Mutations in a nanobody directed at a Bacillota DUF4176 protein

The starting design was a 122-residue nanobody (VHH), modelled with CDR1 and CDR3 against a DUF4176 domain-containing protein from Bacillota. All structures and outcomes here are computed predictions, and none was tested experimentally.

Target, possibly one domain of the full protein: MEDFLPIGSVVLLKNANKKLMIYGRKQLQADTGRLWDYVGCLYPEGNISADYTYMFNHLDIAEVIFTGFKNEEEEKFQILLKSIVQKKPEESNG

Starting nanobody: QVQLVESGGGSVQAGGSLRLSCAASGSFFYLLDVGWYRQAPGKQRELVAAINSDGRTNYADFVKGRFTISRDNAKNTVYLQMNSLKPEDTAVYYCKAGPPRVPPRSDGRDYWGQGTQVTVSS

The two are predicted to dock like this:
């Protein structure tokens, strides 16, 4: 199982020309319960508001421009990230 | 949050011109995709023209070169220049703006202005 990019990583998605910075990983989309690998904000603007929130999976990334900070805390957190799996939408209450 | 205020509507005779303005409040206007829509009484709201954050435009087929959408990021404003107006252009014109959409999933909502009336008499 491949590692997830650390928070703070800057990426370009396929068919996009606006860079995103990753600030969340393995998060549920509230209205559908869909599990996404990453949540990003616009780079360099940052987390302007909830209206500027972008969700994507590792396969949607065309280029990693910058890889975020990694230490032992991040390496241990990777184990948890890899253990999180998609549940059926109705089972993901909240 | 984004607030949008339309202006420039009014009454004009067929063949005349009007310029609508959509002034946006809030930060980061240059990131917004903006469109003009119209709604005549008893009809569904329909796209007239749109301009995205990188300046690309698109127009509904009924425009046929009569209208031009433009933006001035320094003034946080999008314009709709309407030439060769026809009675069938009579409608309330609404501005819509929202953050750029990046597939596969963008969570942002679009914001609407209050509308400005355009009336074209024969």
């Amino acid at each position: 199982m491949e590692d997830f990019l650390p928070i703070g990583s800057v990426v370009l998605l396929k068919n996009a020309n606006k860079k995103l910075m990753i600030y969340g990983r393995k998060q549920l989309q509230a209205d559908t319960g869909r599990l996404w690998d990453y949540v990003g904000c616009l780079y360099p603007e940052g987390n302007i508001s909830a209206d500027y929130t972008y969700m994507f999976n590792h396969l949607d990334i065309a280029e990693v421009i910058f890889t975020g900070f990694k230490n032992e805390e991040e390496e241990k957190f990777q184990i948890l990230l890899k253990s999180i799996v998609q549940k059926k939408p109705e089972e993901s209450n909240g | 949050q984004v607030q949008l205020v339309e202006s420039g509507g009014g009454s004009v005779q067929a063949g005349g011109s009007l310029r609508l303005s959509c002034a946006a409040s809030g930060s980061f206007f240059y990131l917004l995709d903006v469109g003009w829509y119209r709604q005549a009484p008893g009809k569904q709201r329909e796209l007239v023209a749109a301009i995205n954050s990188d300046g690309r435009t698109n127009y509904a087929d009924f425009v046929k070169g009569r209208f031009t959408i433009s933006r001035d990021n320094a003034k946080n404003t999008v314009y709709l220049q309407m030439n060769s107006l026809k009675p069938e252009d009579t409608a309330v014109y609404y501005c819509k703006a929202g953050p750029p959409r990046v597939p596969p999933r963008s969570d942002g909502r679009d914001y609407w202005g209050q509308g400005t009336q355009v009336t074209v008499s024969s």

Residues are numbered sequentially along each chain, not by an antibody scheme. The binder's CDR3 ran along a target strand and adjoining loop, with Arg105, Asp107 and Gly108 forming backbone-to-backbone hydrogen bonds to target Met55, Thr53 and Asp51, respectively. In CDR1, Phe28 rested on target Ile48, Tyr30 hydrogen-bonded to target Glu45, and Leu31 lay against target Leu42, Glu45 and Tyr52. Each variant was made from and compared with the working design, the best one up to that point. All mutations were in the binder.

Variant 1. P100I with S106G was expected to weaken binding greatly. In CDR3, Pro100 had hydrogen-bonded through its backbone to target Tyr54, and Ser106 had rested against the same tyrosine. The variant could not be placed reliably on the target, so its contacts were unknown and neither mutation could be singled out.

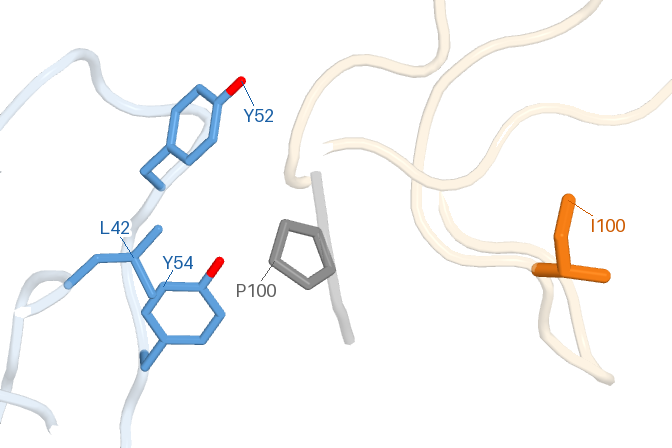
P100I overlaid on the earlier pose near target Leu42, Tyr52 and Tyr54, with the old side chain gray, the new one orange and target residues blue. These views use one predicted model apiece and draw its polar contacts as dashes; the text follows the consensus of the predictions, so the two can differ.

Variant 2. S106G alone left the binder's predicted hold on the target far looser, again without a dependable pose. Glycine removes the small side chain that met target Tyr54 and frees the backbone, either of which may have unsettled the stretch that pairs with the target. This mutation could have accounted for variant 1 by itself.

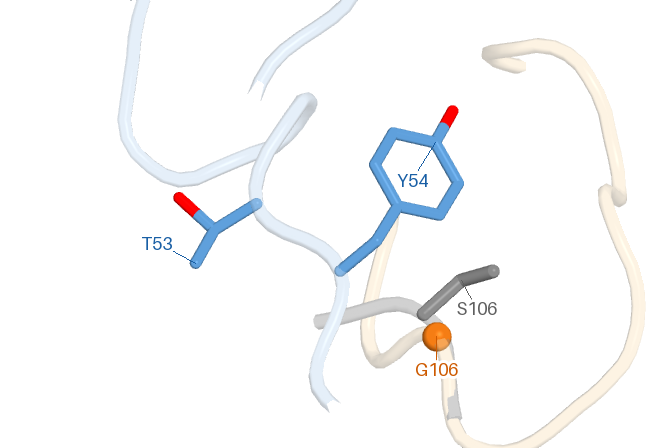
S106G with target Thr53 and Tyr54.

Variant 3. With L32I and Y111F, predicted affinity decreased sharply. Leu32 in CDR1 had only grazed target Tyr52, while Tyr111 in CDR3 had hydrogen-bonded to target Asp51. Phenylalanine lacks the hydroxyl suited to such a bond, a plausible cost, but the binding mode became uncertain and a contribution from Ile32 could not be excluded.

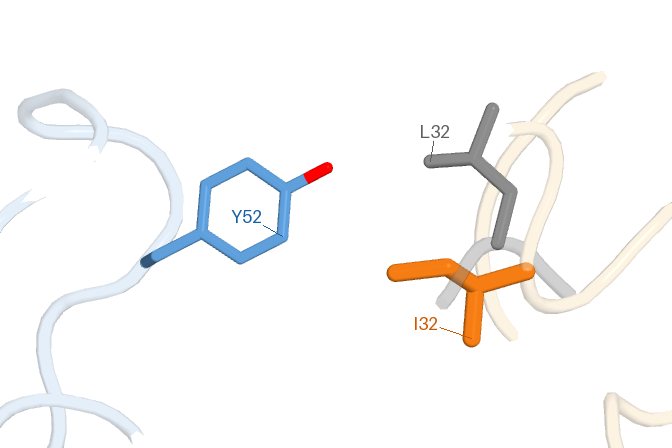
L32I overlaid on the earlier pose near target Tyr52.

Variant 4. The short version for L31W with P104L was that binding would likely be much worse. Leu31 had fitted against target Leu42, Glu45 and Tyr52, and Pro104 in CDR3 against target Trp36, Phe56 and Asp60. No convincing arrangement emerged. Both replacements are hydrophobic but larger, so a mismatch in shape at either site was possible.

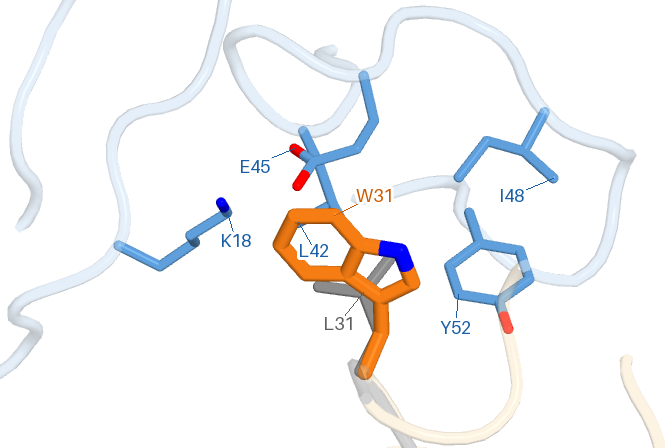
L31W overlaid on the earlier pose near target Leu42, Glu45, Ile48 and Tyr52.

Variant 5. In the P104W and D107E mutant, predicted binding was greatly diminished, and the complex was poorly defined. Tryptophan replaced the compact proline ring beside target Trp36 and Phe56. Glutamate lengthened a residue whose backbone had bonded to target Thr53, while keeping its charge. Their effects could not be separated.

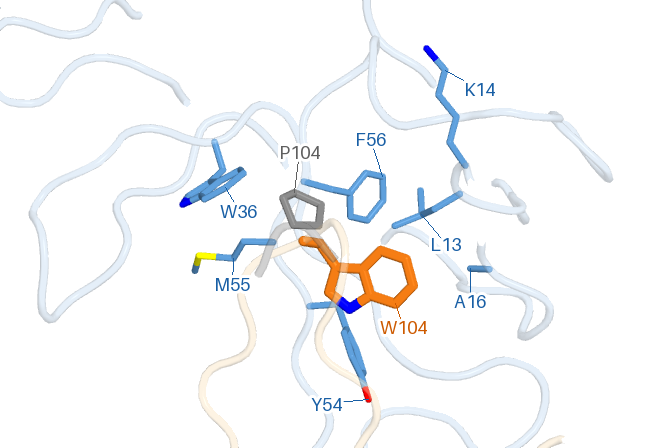
P104W with target Leu13, Trp36, Tyr54 and Phe56.

Variant 6. With G98A and R105Y, computed binding came out stronger, and this became the working design. Tyr105 kept the arginine's contacts with target Gln29, Trp36 and Met55, including the backbone bond to Met55, but gave up its salt bridge to target Asp31. An aromatic ring may suit the tryptophan and methionine surface well enough to offset that loss. Neither glycine nor alanine at CDR3 position 98 touched the target consistently, though alanine could have helped by restraining the loop.

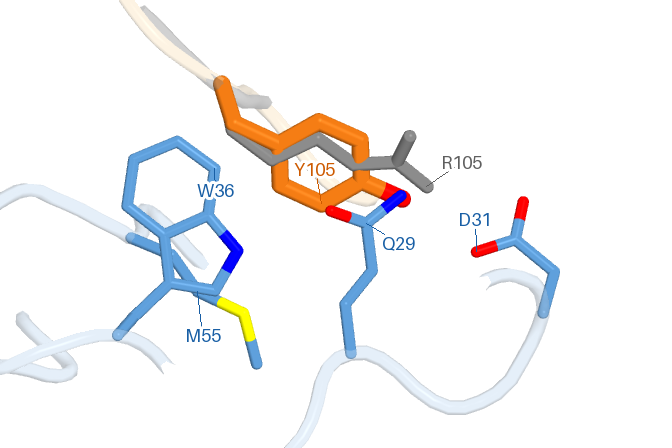
R105Y with target Gln29, Asp31, Trp36 and Met55.

Variant 7. Y105G was expected to weaken binding severely, and it yielded no trustworthy pose. Glycine can in principle make the backbone bond to target Met55, but has no side chain to cover Gln29, Trp36 and Met55. That pairing probably needed support from side-chain packing or a less flexible backbone.

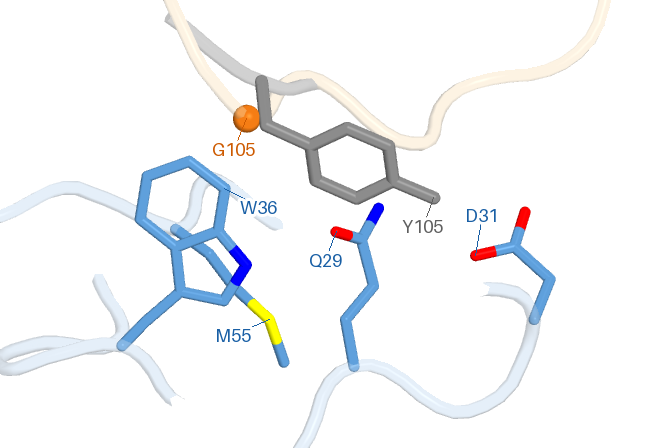
Y105G with target Gln29, Asp31, Trp36 and Met55.

Variant 8. D107G made the predicted hold tighter and was carried forward. Gly107 lost the aspartate's packing against target Thr53 but kept the backbone bond to it. Binder Gly108 also recovered its backbone bond to target Asp51, which had lapsed in the preceding working design. Glycine may have let the loop settle into better register, and removing a negative charge near Asp51 may also have helped.

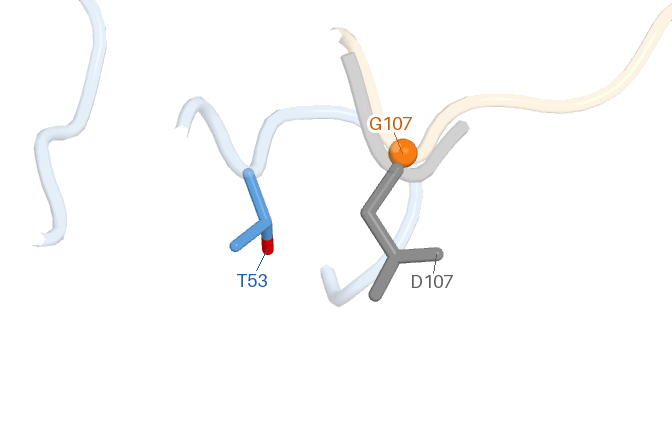
D107G with target Thr53.

Variant 9. For Y105L with Y111V, predicted affinity decreased steeply. Leu105 retained the contacts with target Gln29, Trp36 and Met55. Val111, however, lost both the hydrogen bond and the packing that tyrosine had made with target Asp51, and binder Arg109 lost its backbone bond to that residue. This pointed to weaker anchoring at Asp51, although leucine might also have fitted less well than tyrosine.

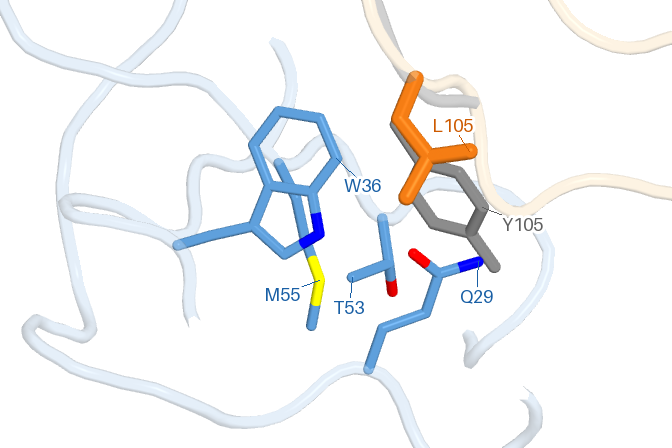
Y105L with target Gln29, Trp36, Thr53 and Met55.

Variant 10. L31Y with S106L came down to likely much worse binding. Leu31 had been touching target Leu42 and Glu45, and Ser106 target Tyr54. Both side chains grew, and the binder's position became unreliable. Crowding was possible at either site; at 106, it would fit with variant 2 if that position needed a small side chain but could not do without one.

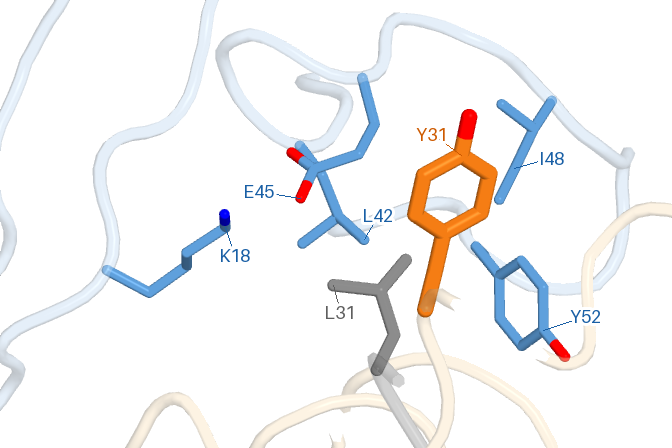
L31Y with target Leu42, Glu45, Ile48 and Tyr52.

Variant 11. The P100S and S106F mutant had strongly diminished binding in the prediction, with no settled pose. In the working design, Pro100 lay against target Leu42 and Tyr52 as well as bonding to Tyr54. Serine offers that patch little nonpolar surface, while phenylalanine puts a large ring where Ser106 had met Tyr54. Either could have been responsible.

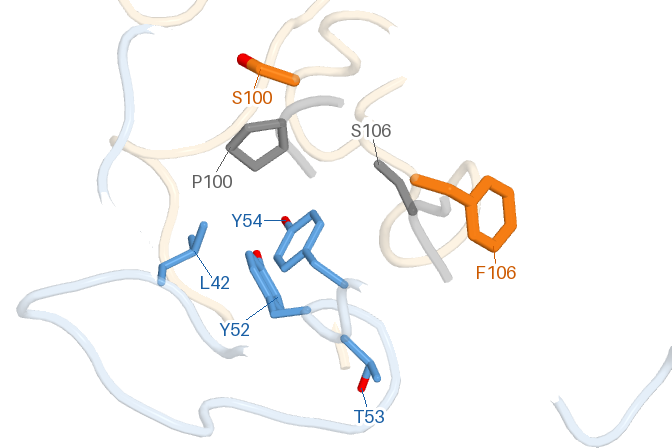
S106F and P100S overlaid on the earlier pose near target Leu42, Tyr52, Thr53 and Tyr54.

Variant 12. With Y105G, now in the design carrying Gly107, computed binding came out far weaker. As in variant 7, the pose became uncertain. The change at 107 evidently did not compensate for stripping away the side chain that covered target Gln29, Trp36 and Met55.

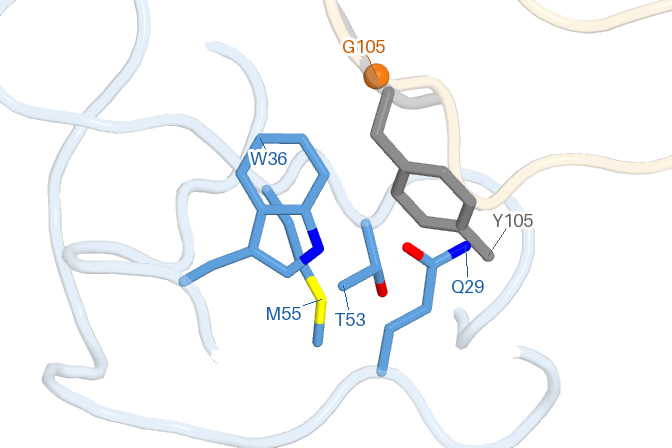
Y105G with target Gln29, Trp36, Thr53 and Met55.

Variant 13. P104W with G108H was expected to weaken binding substantially, and no credible pose was found. Tryptophan again replaced the proline at target Trp36, Phe56 and Asp60. Histidine replaced the glycine bonded to target Asp51, and might have resisted the backbone shape needed there. Neither effect was isolated.

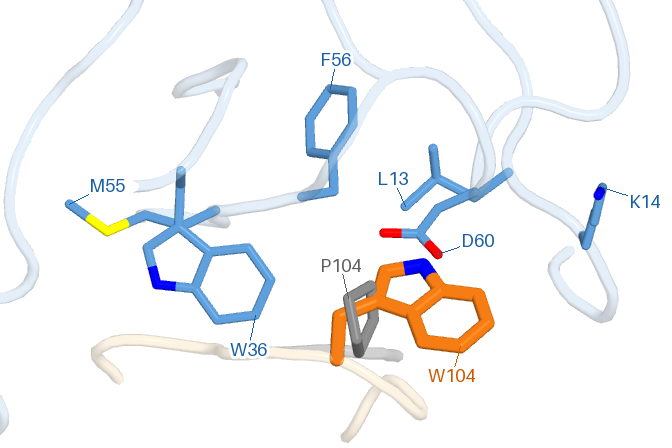
P104W with target Leu13, Trp36, Phe56 and Asp60.

Variant 14. P100I with P103G left the predicted hold tighter, and both entered the working design. Ile100 kept the contact with target Leu42 and the backbone bond to Tyr54 but no longer lay against Tyr52. Gly103, like the proline, only brushed target Leu13. Between them, binder Val102 gained contacts with target Lys18 and Leu20, while binder Phe28 lost its contact with target Glu45 and binder Arg109 its salt bridge to target Asp51. Removing the two prolines may have let Val102 seat better, though the credit could not be divided. The result also supported S106G as the problem in variant 1.

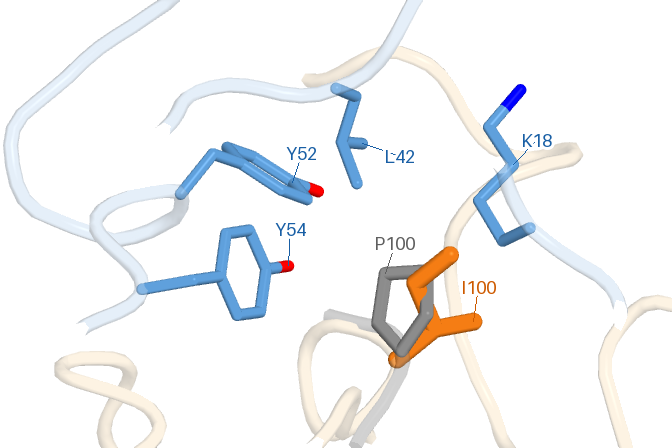
P100I with target Lys18, Leu42, Tyr52 and Tyr54.

Variant 15. With L31Y and I100V, predicted affinity decreased considerably. Tyr31 kept the leucine's contacts, reached target Ile48, and added a hydrogen bond to Glu45 and a backbone bond to Tyr52. Val100 kept target Leu42 and Tyr54 and also touched Tyr52. Binder Tyr30, however, lost its bond and packing with Glu45. Tyr31 may have displaced its neighbour, but the contacts did not fully explain so large a drop.

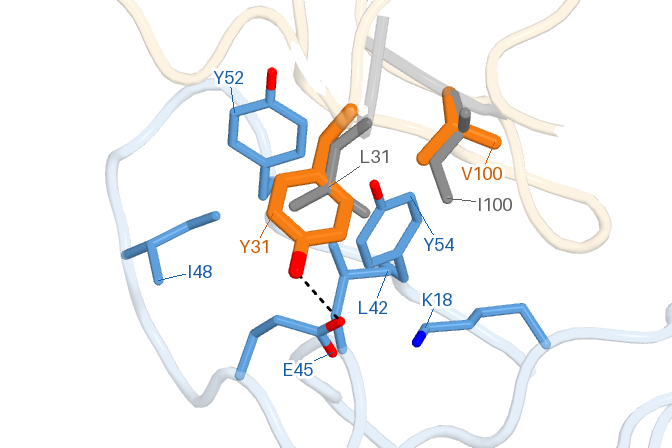
L31Y and I100V with target Leu42, Glu45, Ile48, Tyr52 and Tyr54.

Variant 16. The short version for Y30I with Y105E was likely worse binding. Ile30 had no consistent target contact, forfeiting the tyrosine's bond and packing with target Glu45. Glu105 kept the old contacts and added a hydrogen bond to target Gln29, and binder Leu31 gained a backbone bond to target Tyr52. These gains apparently did not offset losing the Glu45 contact, placing a charge against Trp36 and Met55, or both.

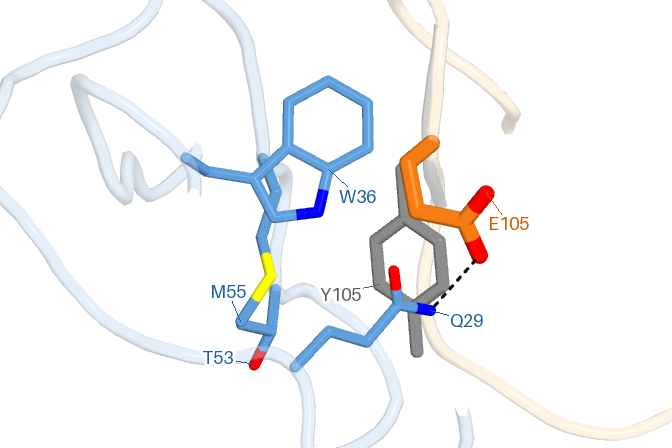
Y105E with target Gln29, Trp36, Thr53 and Met55.

Variant 17. In the I100A and Y105N mutant, predicted binding was heavily diminished. Both residues kept their backbone bonds, to target Tyr54 and Met55 respectively. Ala100 no longer reached target Leu42, and Asn105 traded packing against target Gln29 for a hydrogen bond while still touching Trp36 and Met55. Reduced nonpolar coverage at one or both sites was a likely cause.

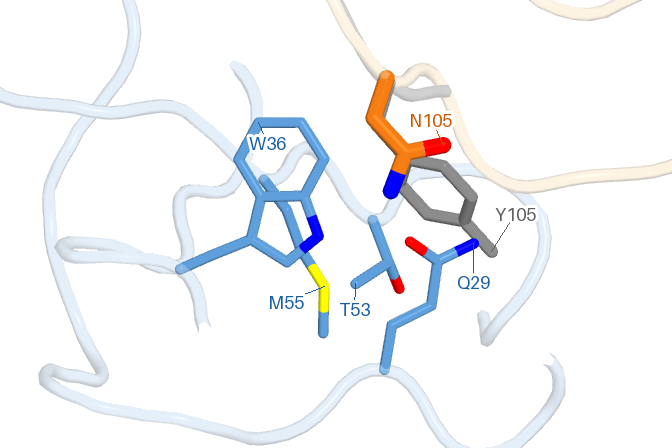
Y105N with target Gln29, Trp36, Thr53 and Met55.

Variant 18. With P104Y alone, computed binding came out far weaker. Tyr104 left target Trp36, Phe56 and Asp60 and instead lay against Asn15, hydrogen-bonding to it. Binder Tyr105 lost target Gln29 and Met55, including the backbone bond, and picked up Phe56. New contacts from binder Val102 to target Leu13 and binder Leu31 to target Tyr52 did not compensate. Proline probably both fitted its site and held the next residue in register.

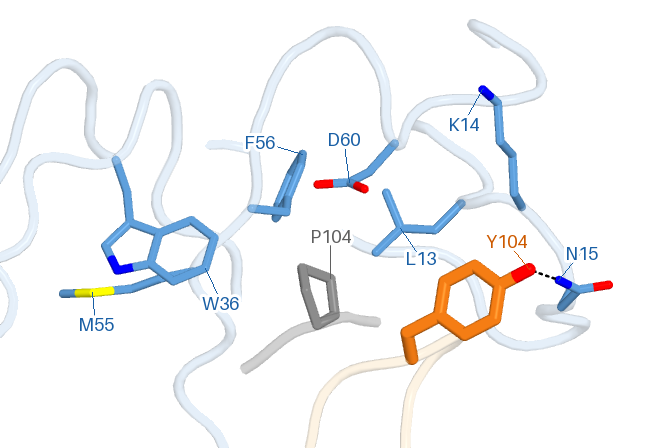
P104Y with target Asn15, Trp36, Met55, Phe56 and Asp60.

Variant 19. Y30Q with P104E was expected to weaken binding greatly. Gln30 did not maintain the tyrosine's contacts with target Glu45. Glu104 abandoned target Trp36, Phe56 and Asp60 and only skimmed Asn15, although binder Leu31 gained a backbone bond to target Tyr52. A flexible acid seemed a poor match for an aromatic site bordered by aspartate, but either mutation could have contributed.

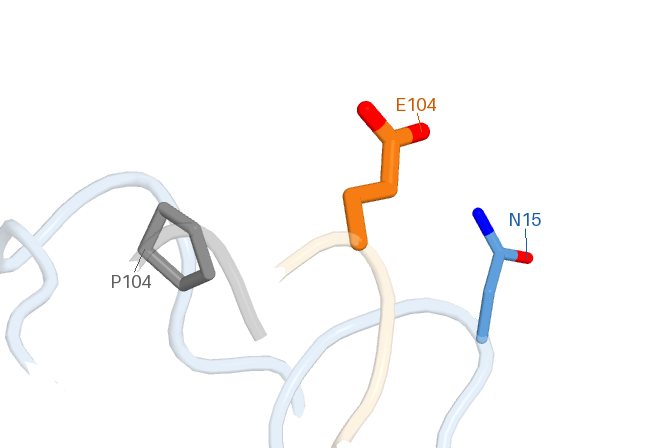
P104E with target Asn15, the old binder overlaid on the new pose.

The best design overall was variant 14, carrying G98A, P100I, P103G, R105Y and D107G. It was predicted to bind far better than the starting design, with a confidently modelled interface.

Final nanobody: QVQLVESGGGSVQAGGSLRLSCAASGSFFYLLDVGWYRQAPGKQRELVAAINSDGRTNYADFVKGRFTISRDNAKNTVYLQMNSLKPEDTAVYYCKAAPIRVGPYSGGRDYWGQGTQVTVSS

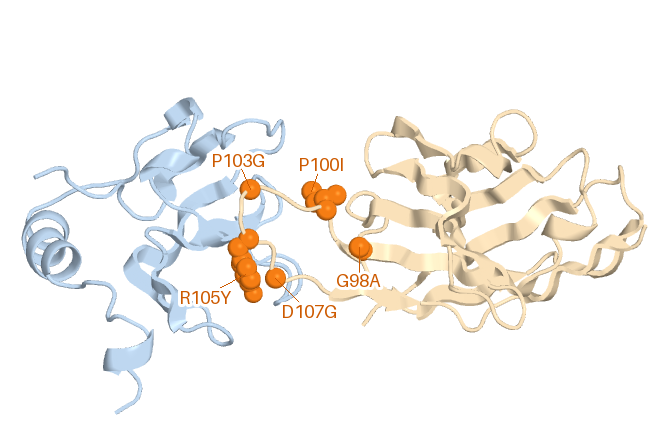
The final complex, with the target pale blue, the binder pale orange and the side chains that differ from the start as orange spheres.

For this target, the predictions favor a CDR3 that pairs its backbone with target Asp51, Thr53 and Met55, through binder Gly108, Gly107 and Tyr105. The single mutations gave the clearest guidance: keep proline at 104 against target Trp36 and Phe56, keep a substantial side chain at 105, and prefer serine to glycine at 106 and glycine to aspartate at 107.

Less directly, the paired mutations favor tyrosine at 105 and a hydrophobic residue at 100 large enough to reach target Leu42, with isoleucine there and glycine at 103 apparently helping Val102 meet target Lys18 and Leu20. They also favor Tyr30 and Tyr111 as hydrogen-bonding partners for target Glu45 and Asp51, with leucine retained at 31.

The predictions argue against bulky or acidic replacements at 104 and glycine at 105 or 106, and more tentatively against larger residues at 31, 106 or 108. Extra hydrogen bonds did not rescue variants that gave up established contacts, whereas salt bridges were lost in two of the steps that improved predicted binding.